# Mutating a minibinder against aldose 1-epimerase

A loop tryptophan, grouped with two phenylalanines, is the most distinctive residue of this site on aldose 1-epimerase from Clostridia. The binder is a 67-residue miniprotein. Nobody has measured binding here: both the structures and the outcomes are computed.

Target sequence: MEFICVEETENSVTHLLESTDETKKAWPYEFQLYITHTLEGRDLTVAWKVVNKDQEIMYFTVGAHPAFNVPILPGTKREDYHLTFSGQKELTYHLLDTRYGTAIPDKVYTLVLENGSCQITEGMFDKDALIFDDGQISKAGIALPDGTPYVEISCEGFPNFGIWSAGDAPFVCLEPWMGRCDNTGYDKELSQKANINMLEPEDVFDKSYVISVR

Starting binder: MRRRRLRGRSVIVERYPDGLLVVYALAVFQDDDGNLIVVVSNVQFGRSSRNPPPLRRLRPEAFREYR

This is the structural model for those sequences.
Amino acid sequence: MEFICVEETENSVTHLLESTDETKKAWPYEFQLYITHTLEGRDLTVAWKVVNKDQEIMYFTVGAHPAFNVPILPGTKREDYHLTFSGQKELTYHLLDTRYGTAIPDKVYTLVLENGSCQITEGMFDKDALIFDDGQISKAGIALPDGTPYVEISCEGFPNFGIWSAGDAPFVCLEPWMGRCDNTGYDKELSQKANINMLEPEDVFDKSYVISVR
Amino acid sequence: MRRRRLRGRSVIVERYPDGLLVVYALAVFQDDDGNLIVVVSNVQFGRSSRNPPPLRRLRPEAFREYR
Repeated sequence: MEFICVEETENSVTHLLESTDETKKAWPYEFQLYITHTLEGRDLTVAWKVVNKDQEIMYFTVGAHPAFNVPILPGTKREDYHLTFSGQKELTYHLLDTRYGTAIPDKVYTLVLENGSCQITEGMFDKDALIFDDGQISKAGIALPDGTPYVEISCEGFPNFGIWSAGDAPFVCLEPWMGRCDNTGYDKELSQKANINMLEPEDVFDKSYVISVR
Repeated sequence: MRRRRLRGRSVIVERYPDGLLVVYALAVFQDDDGNLIVVVSNVQFGRSSRNPPPLRRLRPEAFREYR
């Protein structure tokens, strides 16, 4: 099953996934999911539109998992590069429970920043993704070893954010989320989950984030 | 930056324990120096998970290095 291109303009393209019997095996609702990519200068805007076509209220999360090549310069390694943010002195995060794909709620870690950034360290991703909550991150990026900006995501109004890589893999993911994975051991209704999105029948959810390429 | 688009790229919608991994729209852009910038969009929709099996932790060529 696949997305269908339903609109194209001079600088944008829109793809649609409509619910089917196959999608309902995993997500038992009638829905439409539009994804629009718009290019303006150095900015790529990725916009999500979700329409509830069901007769029930739909509660959901939605997030993105973009990856960026790191390293990109000859003779460098991923750990020569920097994560950049909006000038905070620190951020707090949870780690992933890789057994379940859930966030471990009972320990909070601190990412200490200097001038709003930190170097990517060896071992930073040994315990999988860093999971940031509470809307702490509205902008995150990657800088070259000399501090020159390389890529940046703007994600205003996103309550959750993930940062991830694996082993010595040549990439870093910067992941904006409207609602994230469960906490380990979460046993309540989806409707009670923190940062859950809610759509009444025929209602529309719209959200976007921007990737800026140096 | 100039852009070049491919038509919609079909993606197998994969089930995971708590929803759908709905992946991709492929967009191809060209910068002023003629480099291709390939953007692969993905979305987890429904009830998000940190372990989406079809992507295998993201393909390394999601963005290509361009000069």

Each mutant is made from and compared with the working design, meaning the best binder so far. Mutations are always on the binder.

## A25L

A25, in the second strand, only grazes target H37. With leucine, predicted affinity is about the same, so alanine stays. L25 packs against H37 in a shifted pose, but the extra contact apparently adds little.

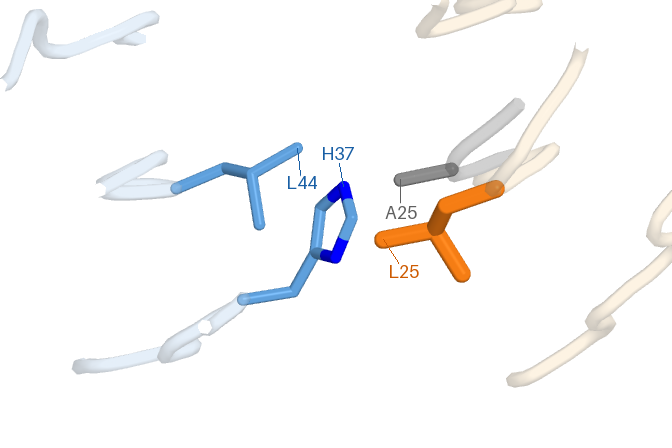
A25L beside target H37 and L44, with the old binder overlaid on the new pose (old side chain gray, new orange, target blue). Throughout, dashed lines are the polar contacts of just the one model drawn; the discussion ignores those that don't recur across predictions.

## F45Y

F45, in the third strand, sits among target W27, F31, V50, F60 and V62. The calculation has no real preference, and phenylalanine is retained. As the pose shifts, tyrosine hydrogen bonds to W27 and trades V62 for L33. Either aromatic ring seems to suit this pocket.

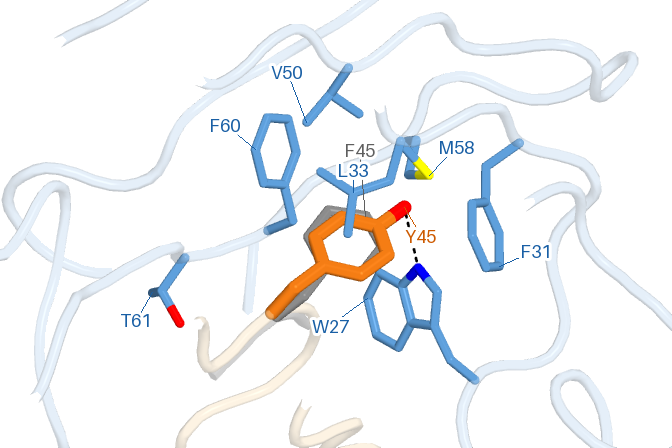
F45Y among target W27, F31, L33, V50 and F60.

## R3Y

R3, in the N-terminal loop, rests against target L39. The mutant comes out far ahead in the prediction and becomes the working design. Y3 contacts target L39, E40 and G41, hydrogen bonding to the G41 backbone. The pose shifts and binder R5 gains a salt bridge to target E8, so the benefit may extend beyond the ring itself.

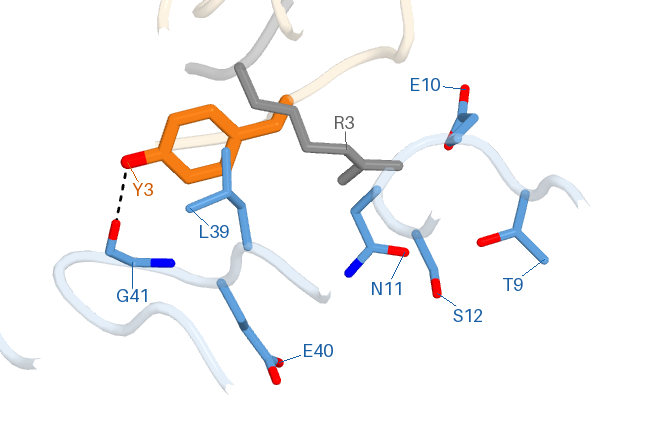
R3Y with target L39, E40 and G41.

## R59I

R59, in the binder's helix, has no consistent target partner. Predicted affinity is higher with isoleucine, which is carried forward. I59 packs against target W164 and F171, whose rings probably suit a compact hydrophobic group better than a flexible charged one. The pose moves, and binder Y3 gives up its contacts with E40 and G41.

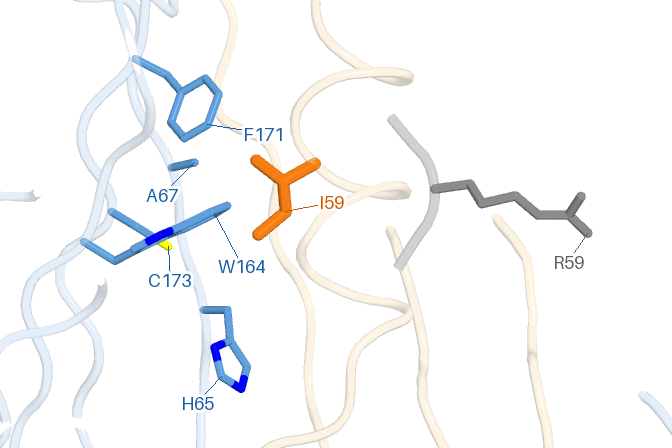
R59I near target W164 and F171, with the old binder overlaid on the new pose.

## G19L

Loop residue G19 brushes target A26 and W27. Leucine is strongly disfavored by the calculation and is dropped. It only skims A26, while binder L21 loses target T23 and W27 in an altered pose. The turn may need glycine's backbone freedom.

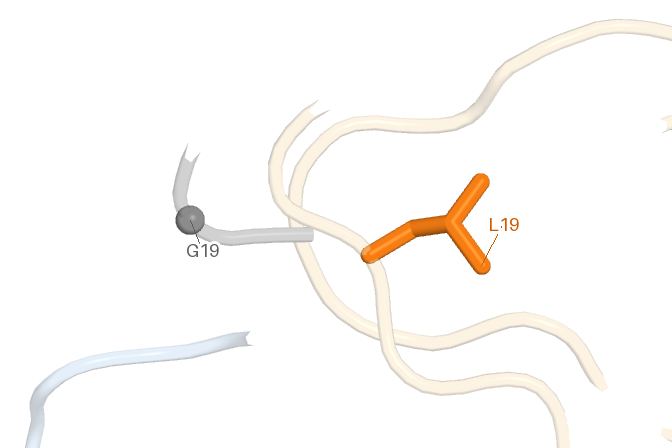
G19L with the old binder overlaid on the new pose and no target residue close enough to draw.

## I59P

I59 lies against target W164 and F171. Predicted affinity is far lower with proline, so isoleucine stays. P59 makes no lasting contact and the pose shifts. Lost packing is a likely cause, and proline may also distort the helix.

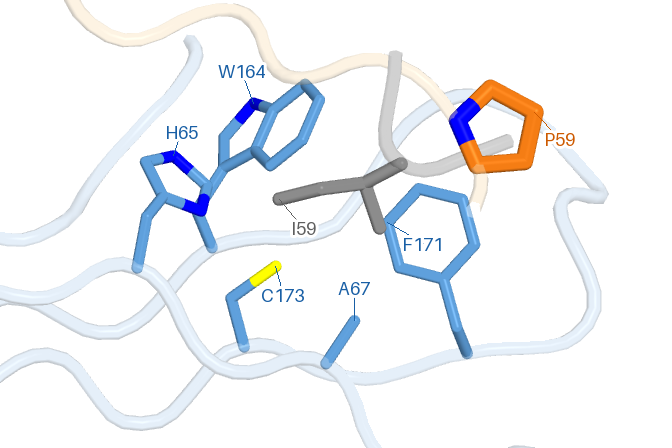
I59P with target H65, W164 and F171.

## R56M

Loop residue R56 forms a salt bridge with target D128 and leans on W164. The mutant falls far behind in the prediction and is discarded. Methionine holds neither contact, and the binder repositions. A long side chain alone seems insufficient without the charge that pairs with D128.

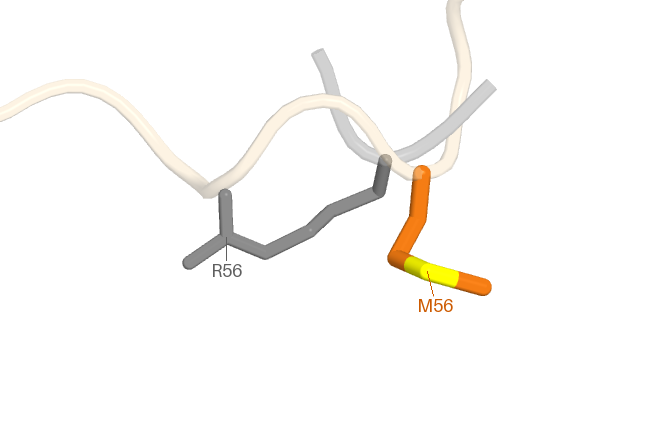
R56M with the old binder overlaid on the new pose and no target residue within drawing range.

## R4L

R4, in the N-terminal loop, makes no stable contact with the target. The predicted effect is positive, and leucine joins the working design. L4 settles against target L39, L44 and V213, a nonpolar patch that plausibly offers arginine little.

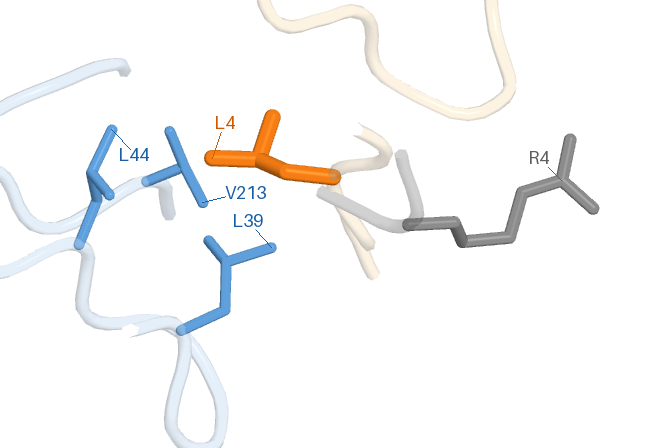
R4L at target L39, L44 and V213, with the old binder overlaid on the new pose.

## L4W

L4 touches target L39, L44 and V213. Tryptophan is expected to reduce affinity, so leucine remains. W4 keeps only V213, suggesting that this patch needs a matching shape as well as hydrophobicity.

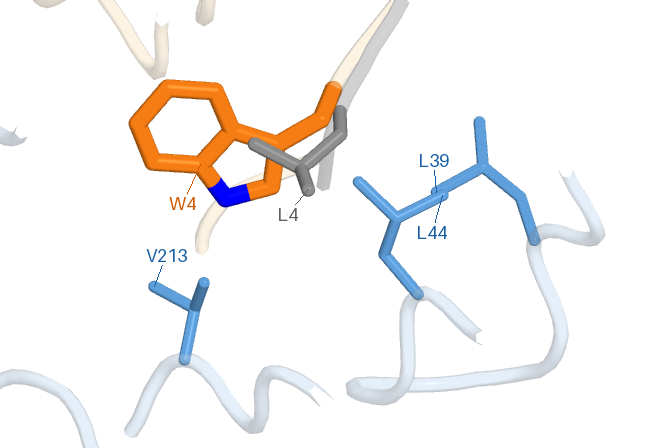
L4W with target L39, L44 and V213.

## Q44H

Q44, in the third strand, pairs through its backbone with target T61. The predicted effect is neutral, and glutamine stays. Histidine preserves that hydrogen bond and adds packing against target W177. The backbone probably matters more here than the side chain.

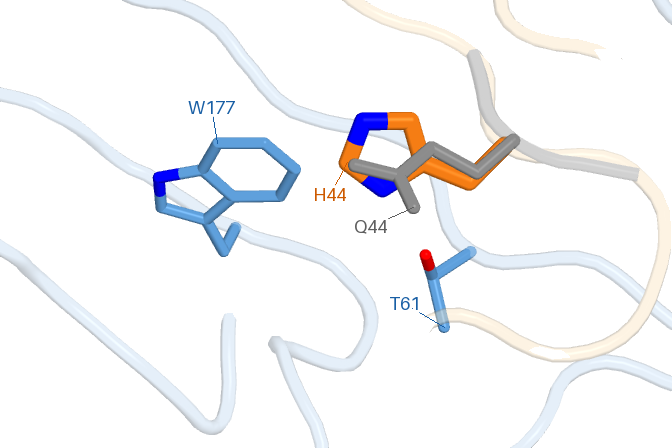
Q44H beside target T61 and W177.

## F63I

Helix residue F63 covers target A67, F68, N69 and F171. Isoleucine comes out behind in the prediction and is not kept. It reaches only F171, presumably because a short branched side chain cannot span the same surface as the ring.

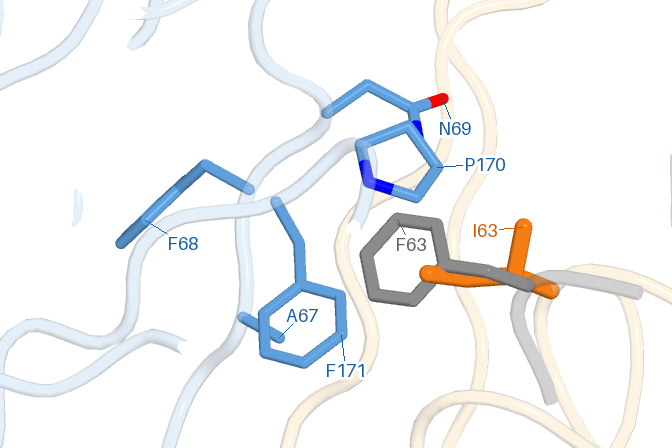
F63I with target A67, F68, N69 and F171.

## R50L

Loop residue R50 contacts target G101. The predicted effect is strongly negative, so arginine stays. L50 does pack against target L96, I131, W177 and C181, with a backbone hydrogen bond to G101. However, the pose shifts, binder L4 loses target L39 and V213, and binder R9 loses target H15. These distant losses may outweigh the local gain.

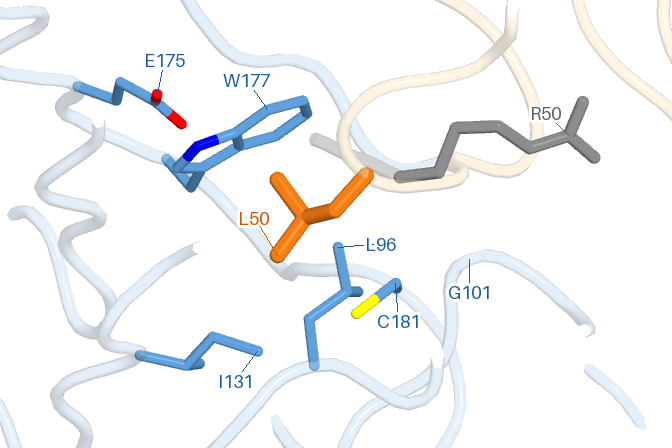
R50L near target L96, I131, W177 and C181, with the old binder overlaid on the new pose.

## S49D

Loop residue S49 hydrogen bonds with target T61, R180 and D182 and touches C181. Predicted affinity hardly changes, and serine is retained. Aspartate makes only glancing contact with target G101, T102, C181 and D182. The contacts do not explain why losing those bonds costs so little.

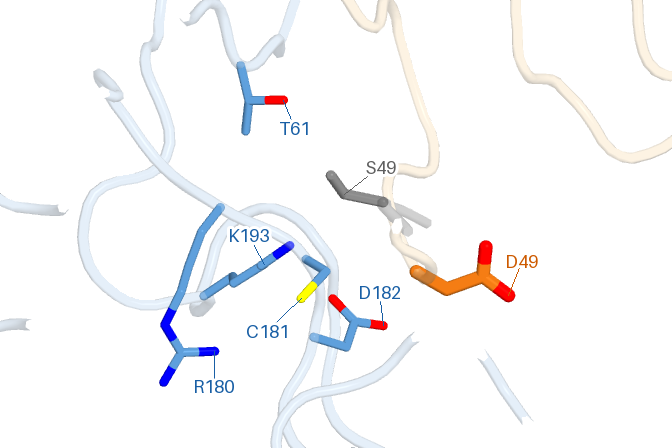
S49D with target T61, R180, C181 and D182.

## L55P

L55, in the loop before the helix, packs against target H65. Proline is disfavored by the calculation and set aside. It still touches H65, but binder N51 loses target L96 and G101. A stiffer backbone may misplace the neighboring loop.

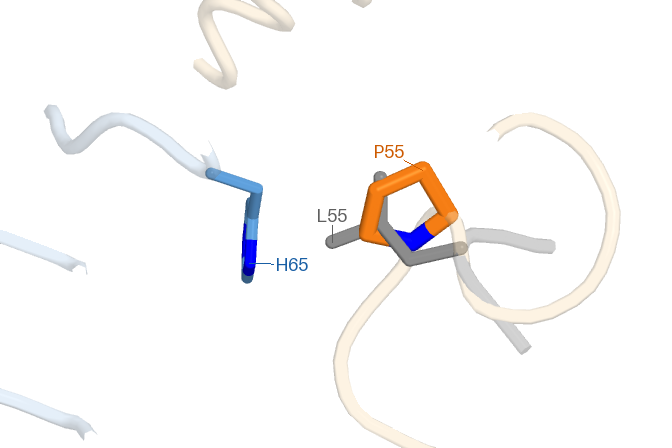
L55P beside target H65.

## V39R

V39, in the third strand, lightly touches target H37, L44, V46, P66, Y209 and I211. Arginine is expected to reduce affinity sharply, so valine stays. In the shifted pose, R39 makes only a backbone hydrogen bond to target A67. This mostly nonpolar pocket probably cannot accommodate a long, charged side chain.

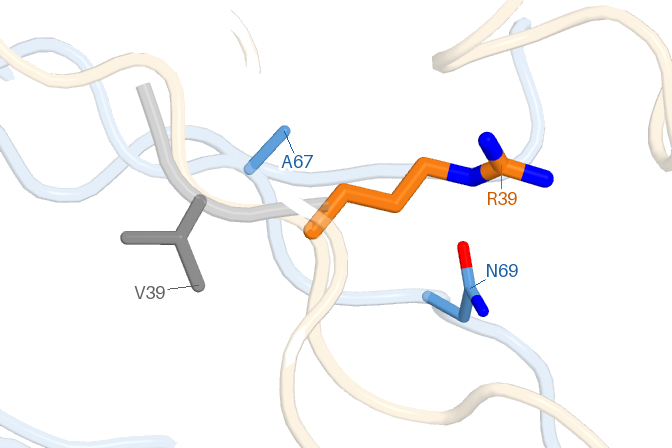
V39R near target A67 and N69, with the old binder overlaid on the new pose.

## G46K and S48R

G46, ending the third strand, grazes target W27, Y59 and L190, while loop residue S48 brushes target D182. The pair is favored by the calculation, and both are carried forward. K46 hydrogen bonds through its backbone to W27 and Y59 and packs against L190, which R48 only skims. Extended strand pairing may help, but neither mutation is tested alone, so neither can take the credit.

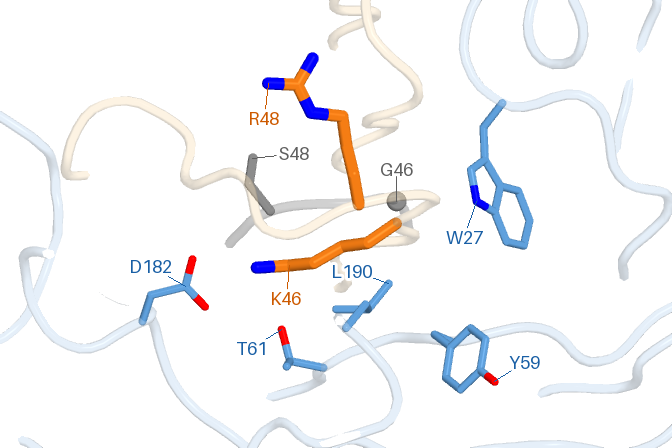
G46K and S48R with target W27, Y59, D182 and L190.

## V38A and F45P

In the third strand, V38 pairs with the backbone of target A67, and F45 nestles among target W27, F31, V50 and F60. Predicted affinity is much lower, and neither mutation is kept. A38 retains its backbone bond, while P45 touches only W27. An emptied pocket and a disturbed strand are plausible causes, though V38A may contribute too.

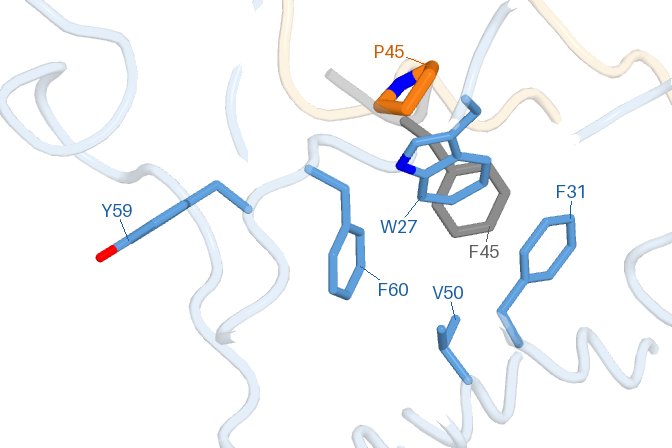
F45P with target W27, F31, V50 and F60.

## What this target wants from a binder

The best design overall carries R3Y, R4L, G46K, S48R and R59I. It comes out far ahead of the start in the prediction, with a confidently modelled interface.

Final binder: MRYLRLRGRSVIVERYPDGLLVVYALAVFQDDDGNLIVVVSNVQFKRRSRNPPPLRRLIPEAFREYR

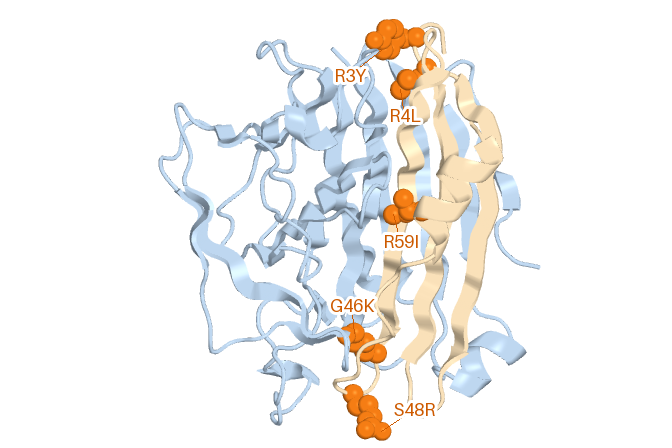
The final complex, with the target pale blue, the binder pale orange and side chains that differ from the start as orange spheres.

The predictions favor a binder whose third strand pairs with the target backbone from Y59 to N69. Along that strand, they prefer a small nonpolar residue at binder position 39 and an aromatic ring at 45, facing the pocket around target W27.

Around this core, they favor leucine at binder position 4 for target L39 and V213, arginine at 56 for target D128, and isoleucine at 59 with phenylalanine at 63 around target F171. Binder K46 and R48 are favored as a pair. So is tyrosine at 3 on its own, although it has no steady contact in the final model.

The calculations argue against proline at binder positions 55 and 59, and probably 45. They also disfavor leucine at 19 or 50, tryptophan at 4 and arginine at 39. New local packing is not enough for a predicted gain, especially when the rest of the binder moves and loses contacts.